# Substitutions in a minibinder against a bacterial cyclophilin TM1367-like domain-containing protein

Target sequence: MAVLEFSVKATKRTELVPGNVILNIDLAVSYAEFLSMTKDLPQPLKCKFETPDGRTYEKPVGIAKGVGQMADARITMRNFPDEIPAGTRVTLL

Starting minibinder: SFLEMNLEGLSEKEIEELIEQLKEIQKSLFAKNYDYYSPKLMKELKREYKVFKRVLRKLAKLYPKYRKMFKDMIKDVEELEKQQ

Here is the predicted structure of the unmutated complex.
């Protein structure tokens, strides 16, 4: 059974509407490859996160789709309070 | 928050920095076919699209040099809304 696993490259928080914070998580995989891997998966897409310091989360995520070019795949969580540092392991569930 | 920002009187450097921030926000707002489709999430997303377009329209009016770019961004948002 193939396991789809990625590493977190970087994160960034954005807040256009007050109180609606989006945590953006850039994965070490191309946007095109990630979309191909996930296109037929049921929604919501769910991921397991394993941080280098031992924290674990299982959370549904959005897949960001920009109008412009995005080199790395980006997944999102809304109003997620904790840090997801670079090097966090992300597994599709 | 962009809703509370004073968008008038920006230098060209400040406008270019703002454009980069708007592109980053745009990337974070759109997800095709993979976002949650709960009524709450859809309501928040619709509100965010409206706010984002409102900011772009204000910038297009204020800065003629960049007007085409801001109008193109609005069209891109509207196209992505249709795909939701």
């Amino acid at each position: 059974m193939a396991v789809l696993e990625f590493s977190v490259k970087a994160t960034k928080r954005t807040e256009l509407v007050p109180g609606n914070v989006i945590l953006n998580i850039d994965l070490a995989v191309s946007y095109a490859e990630f979309l191909s891997m996930t296109k037929d998966l049921p929604q919501p897409l769910k991921c397991k996160f394993e941080t280098p310091d031992g924290r674990t989360y299982e959370k549904p995520v959005g897949i960001a789709k920009g109008v412009g070019q995005m080199a790395d795949a980006r997944i999102t969580m809304r109003n997620f309070p904790d840090e997801i540092p670079a090097g966090t392991r992300v597994t599709l569930l | 928050s962009f809703l509370e920002m004073n968008l008038e009187g920006l230098s060209e450097k400040e406008i270019e920095e703002l454009i980069e921030q708007l592109k980053e926000i745009q990337k974070s707002l759109f997800a095709k076919n993979y976002d949650y489709y709960s009524p709450k999430l859809m309501k928040e997303l619709k509100r965010e699209y409206k706010v984002f377009k409102r900011v772009l329209r204000k910038l297009a009016k204020l800065y003629p040099k960049y007007r085409k770019m801001f109008k193109d961004m609005i069209k891109d948002v509207e196209e992505l809304e249709k795909q939701q």

All structures and binding outcomes here are computational predictions, not measurements.

## Valine in place of Gln26, isoleucine in place of Tyr36

The binder's Gln26, in helix 1, rested against target Val67, while its loop residue Tyr36 had no consistent partner. With both substitutions, the modelled interaction got weaker, so the starting sequence remained the working design. The mutant could not be placed reliably on the target, and neither change can be blamed individually.

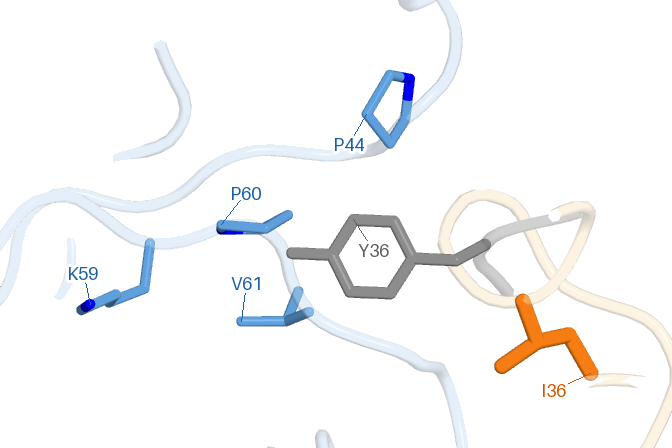
Isoleucine (orange) in place of binder Tyr36 (gray), with target Pro44, Lys59, Pro60 and Val61 in blue. The close-ups each come from a single predicted structure, whose polar contacts are dashed; the description keeps to bonds found in a majority of the models.

## Lysine in place of Tyr34

Tyr34, in the binder loop after helix 1, only grazed target Val61, Gly62 and Ile63. The lysine mutant underperformed in silico and was dropped. Its position was uncertain, but a charged side chain may suit this uncharged strand less than an aromatic ring does.

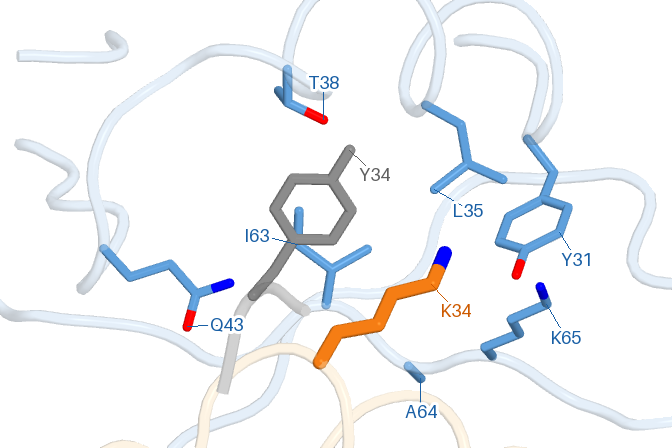
Lysine in place of binder Tyr34, overlaid on the earlier pose, with target residues including Gln43, Ile63 and Lys65.

## Proline in place of Asn33, aspartate in place of Glu48

Binder loop residue Asn33 brushed target Gln43, while Glu48, in helix 2, touched target Val17 and formed a salt bridge with Arg78. The pair was computed to be unfavorable and was discarded. No dependable binding geometry emerged. Proline could restrict the loop, or the shorter aspartate could reach the arginine poorly.

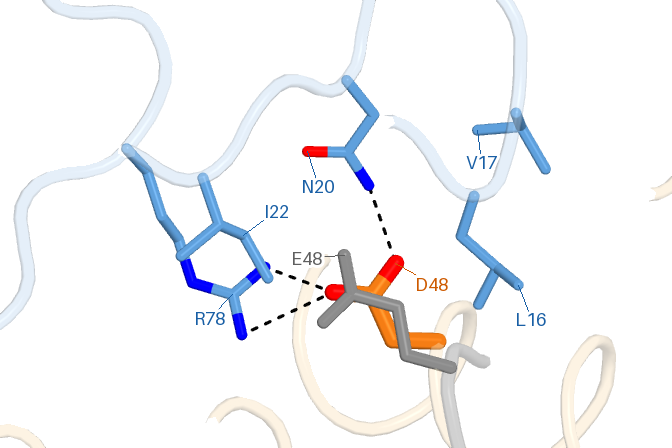
Aspartate in place of binder Glu48, with target residues including Val17, Asn20 and Arg78.

## Tryptophan in place of Leu41

Leu41, in binder helix 2, lay against target Arg78. Tryptophan performed about the same in silico, so leucine stayed. The ring reached target Asn79 as well as Arg78, and hydrogen bonds appeared elsewhere, but these extra contacts brought no predicted advantage.

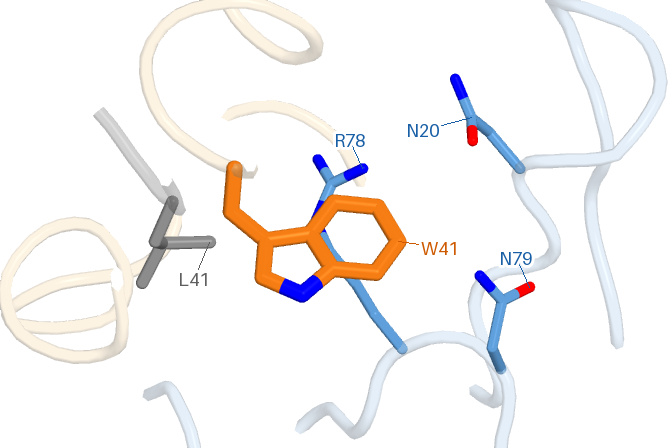
Tryptophan in place of binder Leu41, with target Asn20, Arg78 and Asn79.

## Isoleucine in place of Phe2

Phe2, in the binder's N-terminal loop, contacted target Leu16. The modelled interface improved with isoleucine, which entered the working design. Ile2 only skimmed target Glu15, but binder Leu3 gained contacts with target Val17 and Pro18. Removing the ring may have let the neighboring chain settle closer.

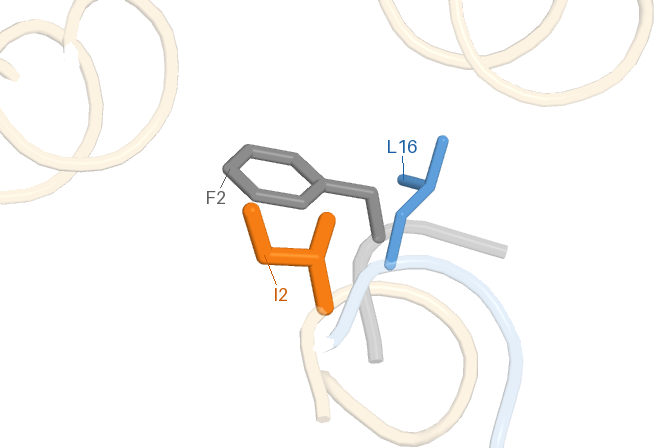
Isoleucine in place of binder Phe2, with target Leu16.

## Methionine in place of Glu48

Binder Glu48 still formed its salt bridge with target Arg78. Methionine made the modelled interaction far weaker and was not kept. The complex could not be predicted reliably, plausibly because a neutral side chain cannot supply that charge pairing.

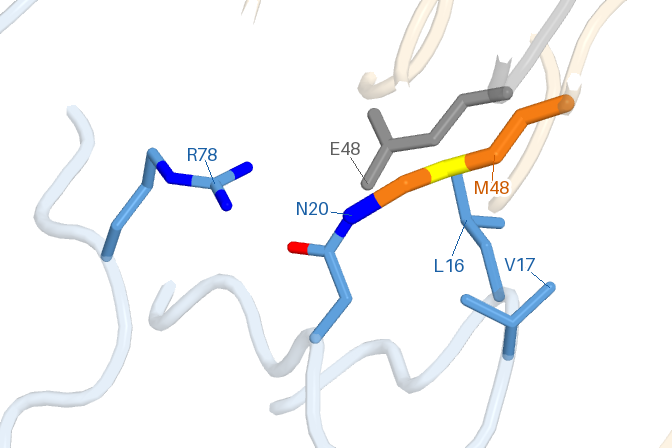
Methionine in place of binder Glu48, with target Leu16, Val17, Asn20 and Arg78.

## Aspartate in place of Glu24

Glu24, in binder helix 1, touched target Lys12 and paired with the charge of Arg74. The aspartate mutant was expected to be a stronger binder and became the working design. Asp24 formed salt bridges with both target residues, suggesting that the shorter side chain placed its charge better. Binder Lys27 also gained a backbone hydrogen bond with target Lys65.

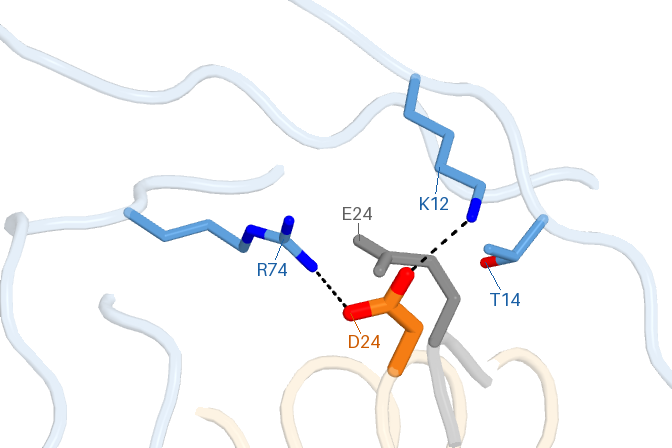
Aspartate in place of binder Glu24, with target Lys12, Thr14 and Arg74.

## Valine in place of Ile25

Ile25, in binder helix 1, sat against target Thr14 and Leu16. Valine underperformed in silico, leaving the working design unchanged. It kept both partners, but binder helix 3 lost contacts with target Lys65 and Val67. The smaller side chain may have shifted how the binder sat.

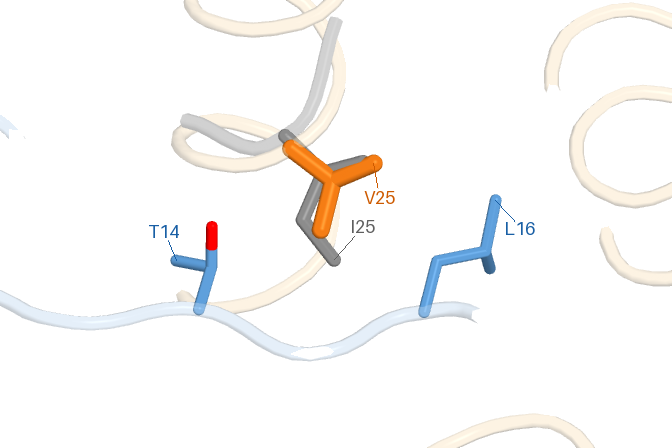
Valine in place of binder Ile25, with target Thr14 and Leu16.

## Histidine in place of Ser1

The binder's Ser1 nestled against target Glu15, Val17 and Pro18. The modelled interface deteriorated with histidine, so serine was retained. His1 hydrogen-bonded to target Glu15 but left the other partners, and binder Ile2 and Leu3 lost backbone hydrogen bonds to target Glu15 and Leu16. The bulky ring probably disturbed this backbone pairing.

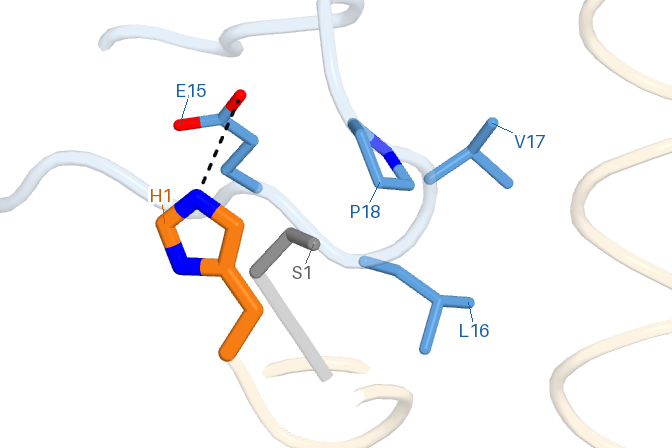
Histidine in place of binder Ser1, with target Glu15, Leu16, Val17 and Pro18.

## Valine in place of Ile25, glutamine in place of Lys27

In binder helix 1, Ile25 contacted target Thr14 and Leu16, while Lys27 touched target Met70 and shared a backbone hydrogen bond with Lys65. The modelled interaction got much stronger, and both substitutions were carried forward.

Gln27 kept the lysine's contacts, leaned on target Lys65 and hydrogen-bonded to Arg74, while Val25 additionally reached target Ile22. Because valine alone had been unfavorable, glutamine appears to have made the difference, at least alongside Val25. It probably helped by replacing a positive charge near the target's arginine with a hydrogen-bond acceptor.

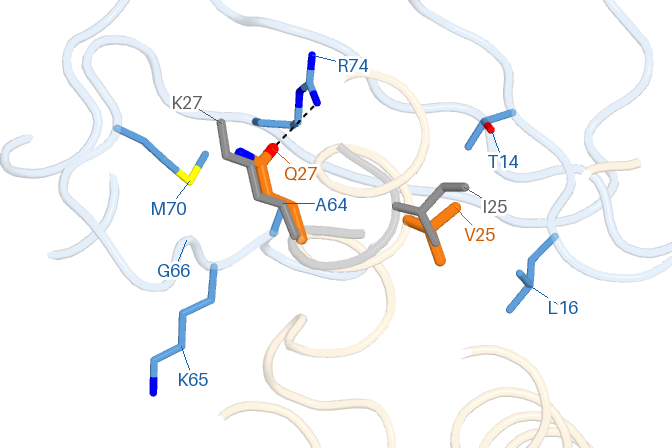
Glutamine in place of binder Lys27 and valine in place of Ile25, with target residues including Leu16, Lys65, Met70 and Arg74.

## Threonine in place of Lys32, aspartate in place of Tyr37

In the binder loop, Lys32 made a backbone hydrogen bond with target Ile63, while Tyr37 touched target Pro44 and Val61 and hydrogen-bonded to the backbone of Val61 and Gly62. This mutant outperformed the working design in silico and replaced it.

Thr32 preserved the backbone bond, and Asp37 had no lasting contact. Binder Asn33 gained a backbone hydrogen bond with target Leu45 and a contact with Ile63. A rearranged loop, or less positive charge near target Lys65, might explain the gain, but neither substitution was tested alone.

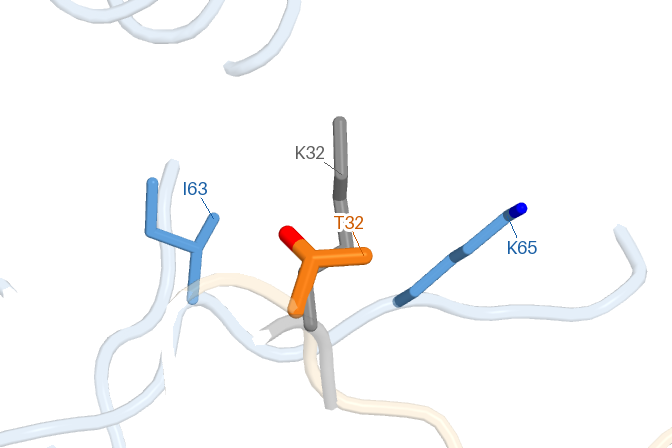
Threonine in place of binder Lys32, with target Ile63 and Lys65.

## Glutamate in place of both Asp35 and Leu45

Binder loop residue Asp35 rested on target Pro44, and the binder's Leu45, in helix 2, lightly met target Arg78. The pair was computed to be strongly unfavorable and was dropped. Neither glutamate held a target contact, and binder Ser28 lost its hydrogen bonds to target Thr76 and Arg78, suggesting a disturbance that spread beyond the substituted sites.

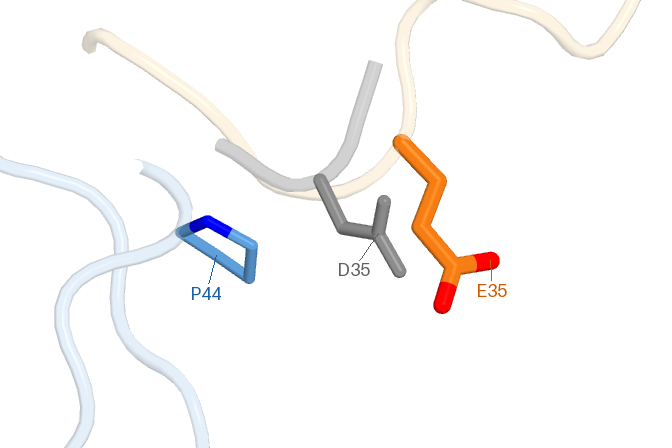
Glutamate in place of binder Asp35, with target Pro44.

## Glutamate in place of Asn33

Binder Asn33 touched target Ile63 and bonded through its backbone to target Leu45. The glutamate mutant was expected to be a weaker binder and was set aside. Glu33 lost both interactions and merely grazed target Gln43 and Pro44. The longer, charged side chain may not fit the loop shape that permits backbone pairing.

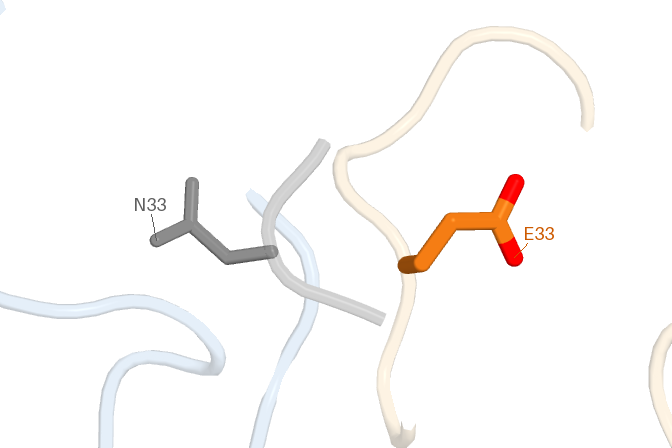
Glutamate in place of binder Asn33, with the earlier binder overlaid on the new pose.

## Threonine in place of Val25, tryptophan in place of Leu45

Binder Val25 lay against target Leu16 and Ile22, while binder Leu45 had only marginal contact with target Arg78. The modelled interface deteriorated sharply, and neither substitution was kept. Thr25 lost target Ile22, and Trp45 remained peripheral. A hydroxyl may be poorly suited to that nonpolar patch, although the tryptophan's bulk could also be responsible.

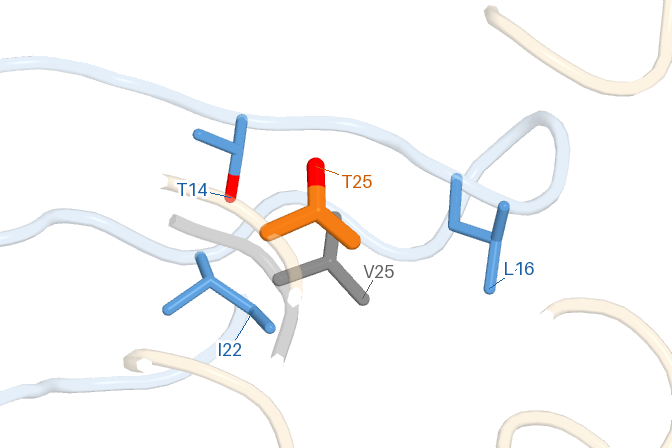
Threonine in place of binder Val25, with target Thr14, Leu16 and Ile22.

## Glutamate in place of Asp24, glutamine in place of Phe30

In binder helix 1, Asp24 bridged target Lys12 and Arg74, and Phe30 covered target Lys65 and Val67. This mutant underperformed by a wide margin in silico and was discarded. Glu24 kept both salt bridges, but Gln30 made only faint contacts, and binder Gln27 lost its backbone bond to target Lys65. Losing the ring is a plausible cause, though glutamate at position 24 had also been less favorable earlier.

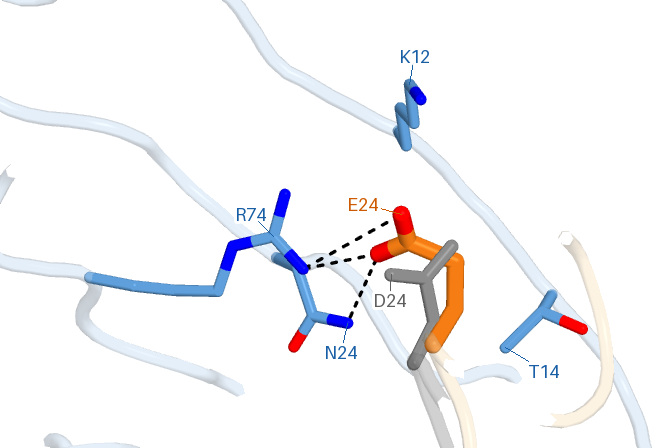
Glutamate in place of binder Asp24, with target Lys12, Thr14, Asn24 and Arg74.

## Aspartate in place of Ser28

Ser28, in binder helix 1, fitted against target Ile22 and Thr76 and hydrogen-bonded to Thr76 and Arg78. With aspartate the modelled interaction got weaker, so serine stayed. Asp28 formed a salt bridge with target Arg78, but binder Gln27 lost packing against target Lys65 and Met70, and binder Phe30 left target Val67. Accommodating the larger, charged group apparently cost more than the bridge returned.

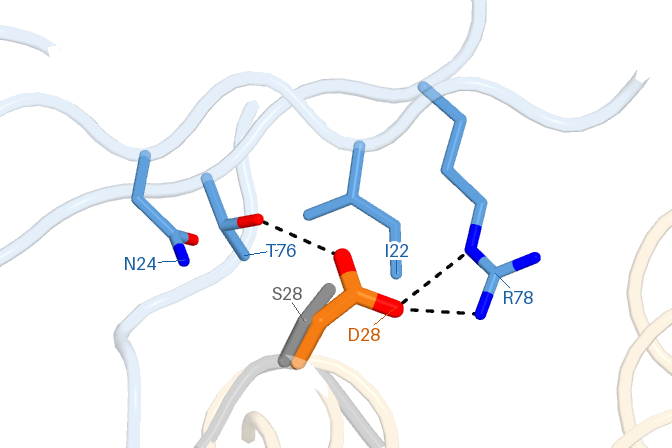
Aspartate in place of binder Ser28, with target Ile22, Asn24, Thr76 and Arg78.

## Isoleucine in place of Gln27, lysine in place of Ala31

Binder Gln27 engaged target Lys65, Met70 and Arg74, and binder loop residue Ala31 sat against target Gly62. Expected to be a much weaker binder, the mutant was not retained. Ile27 touched only target Ala64, and Lys31 found no stable partner. Lost hydrogen bonding and a long side chain in a tight site could each have contributed.

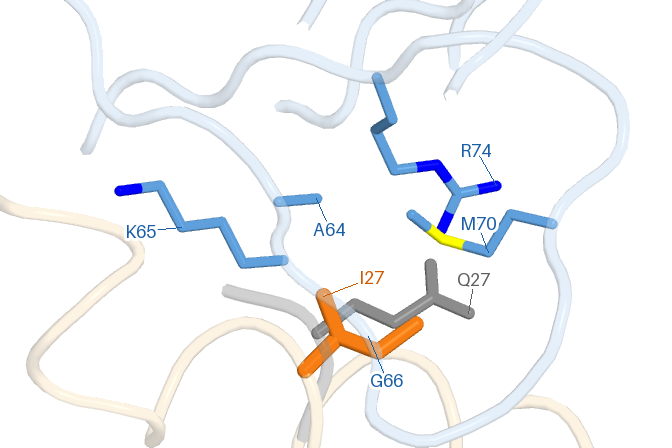
Isoleucine in place of binder Gln27, with target residues including Ala64, Lys65, Met70 and Arg74.

## Arginine in place of Glu48

Binder Glu48 now touched target Leu16, hydrogen-bonded to Asn20 and maintained its salt bridge with Arg78. Arginine was computed to be highly unfavorable, and glutamate remained. No trustworthy placement was found, but repulsion from the target's arginine is a reasonable inference. Together with the methionine mutant, this suggested a need for negative charge here.

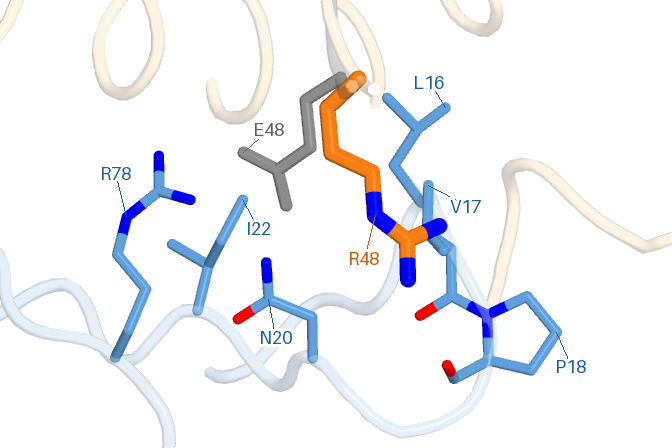
Arginine in place of binder Glu48, overlaid on the earlier pose, with target residues including Leu16, Asn20 and Arg78.

## The final design and what the predictions favor

The best design of the series carried Ile2, Asp24, Val25, Gln27, Thr32 and Asp37. It was expected to be a far stronger binder than the starting sequence, and its interface was predicted with confidence.

Final minibinder: SILEMNLEGLSEKEIEELIEQLKDVQQSLFATNYDYDSPKLMKELKREYKVFKRVLRKLAKLYPKYRKMFKDMIKDVEELEKQQ

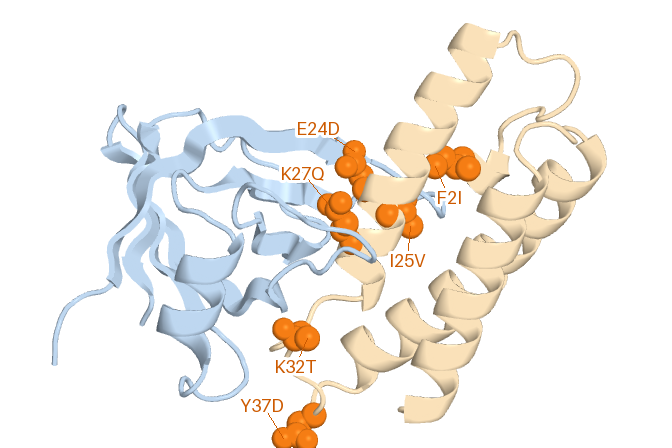
The final complex, with the target in pale blue, the binder in pale orange and side chains that differ from the start as orange spheres.

The predictions favor well-placed acidic and neutral polar groups opposite the target's basic residues. Binder Asp24 paired with target Lys12 and Arg74, binder Glu48 with target Arg78, and binder Gln27 and Ser28 supplied hydrogen bonds to those same arginines. Beside these, the models favor a nonpolar residue at binder position 25 against target Leu16 and Ile22, and probably an aromatic ring at position 30 against target Lys65 and Val67, although both preferences rest on double substitutions.

In the binder's loops, the predictions favor side chains that permit backbone pairing with the target: a small Ser1 followed by Ile2, and Asn33 in the loop carrying Thr32 and Asp37. They argue against bulk at binder position 1, lysine at 27 or 34, and removing or reversing the charge at 48. They also argue against adding acids indiscriminately, since at binder positions 28 and 33 a new negative charge came at the cost of existing contacts and weakened the modelled interaction.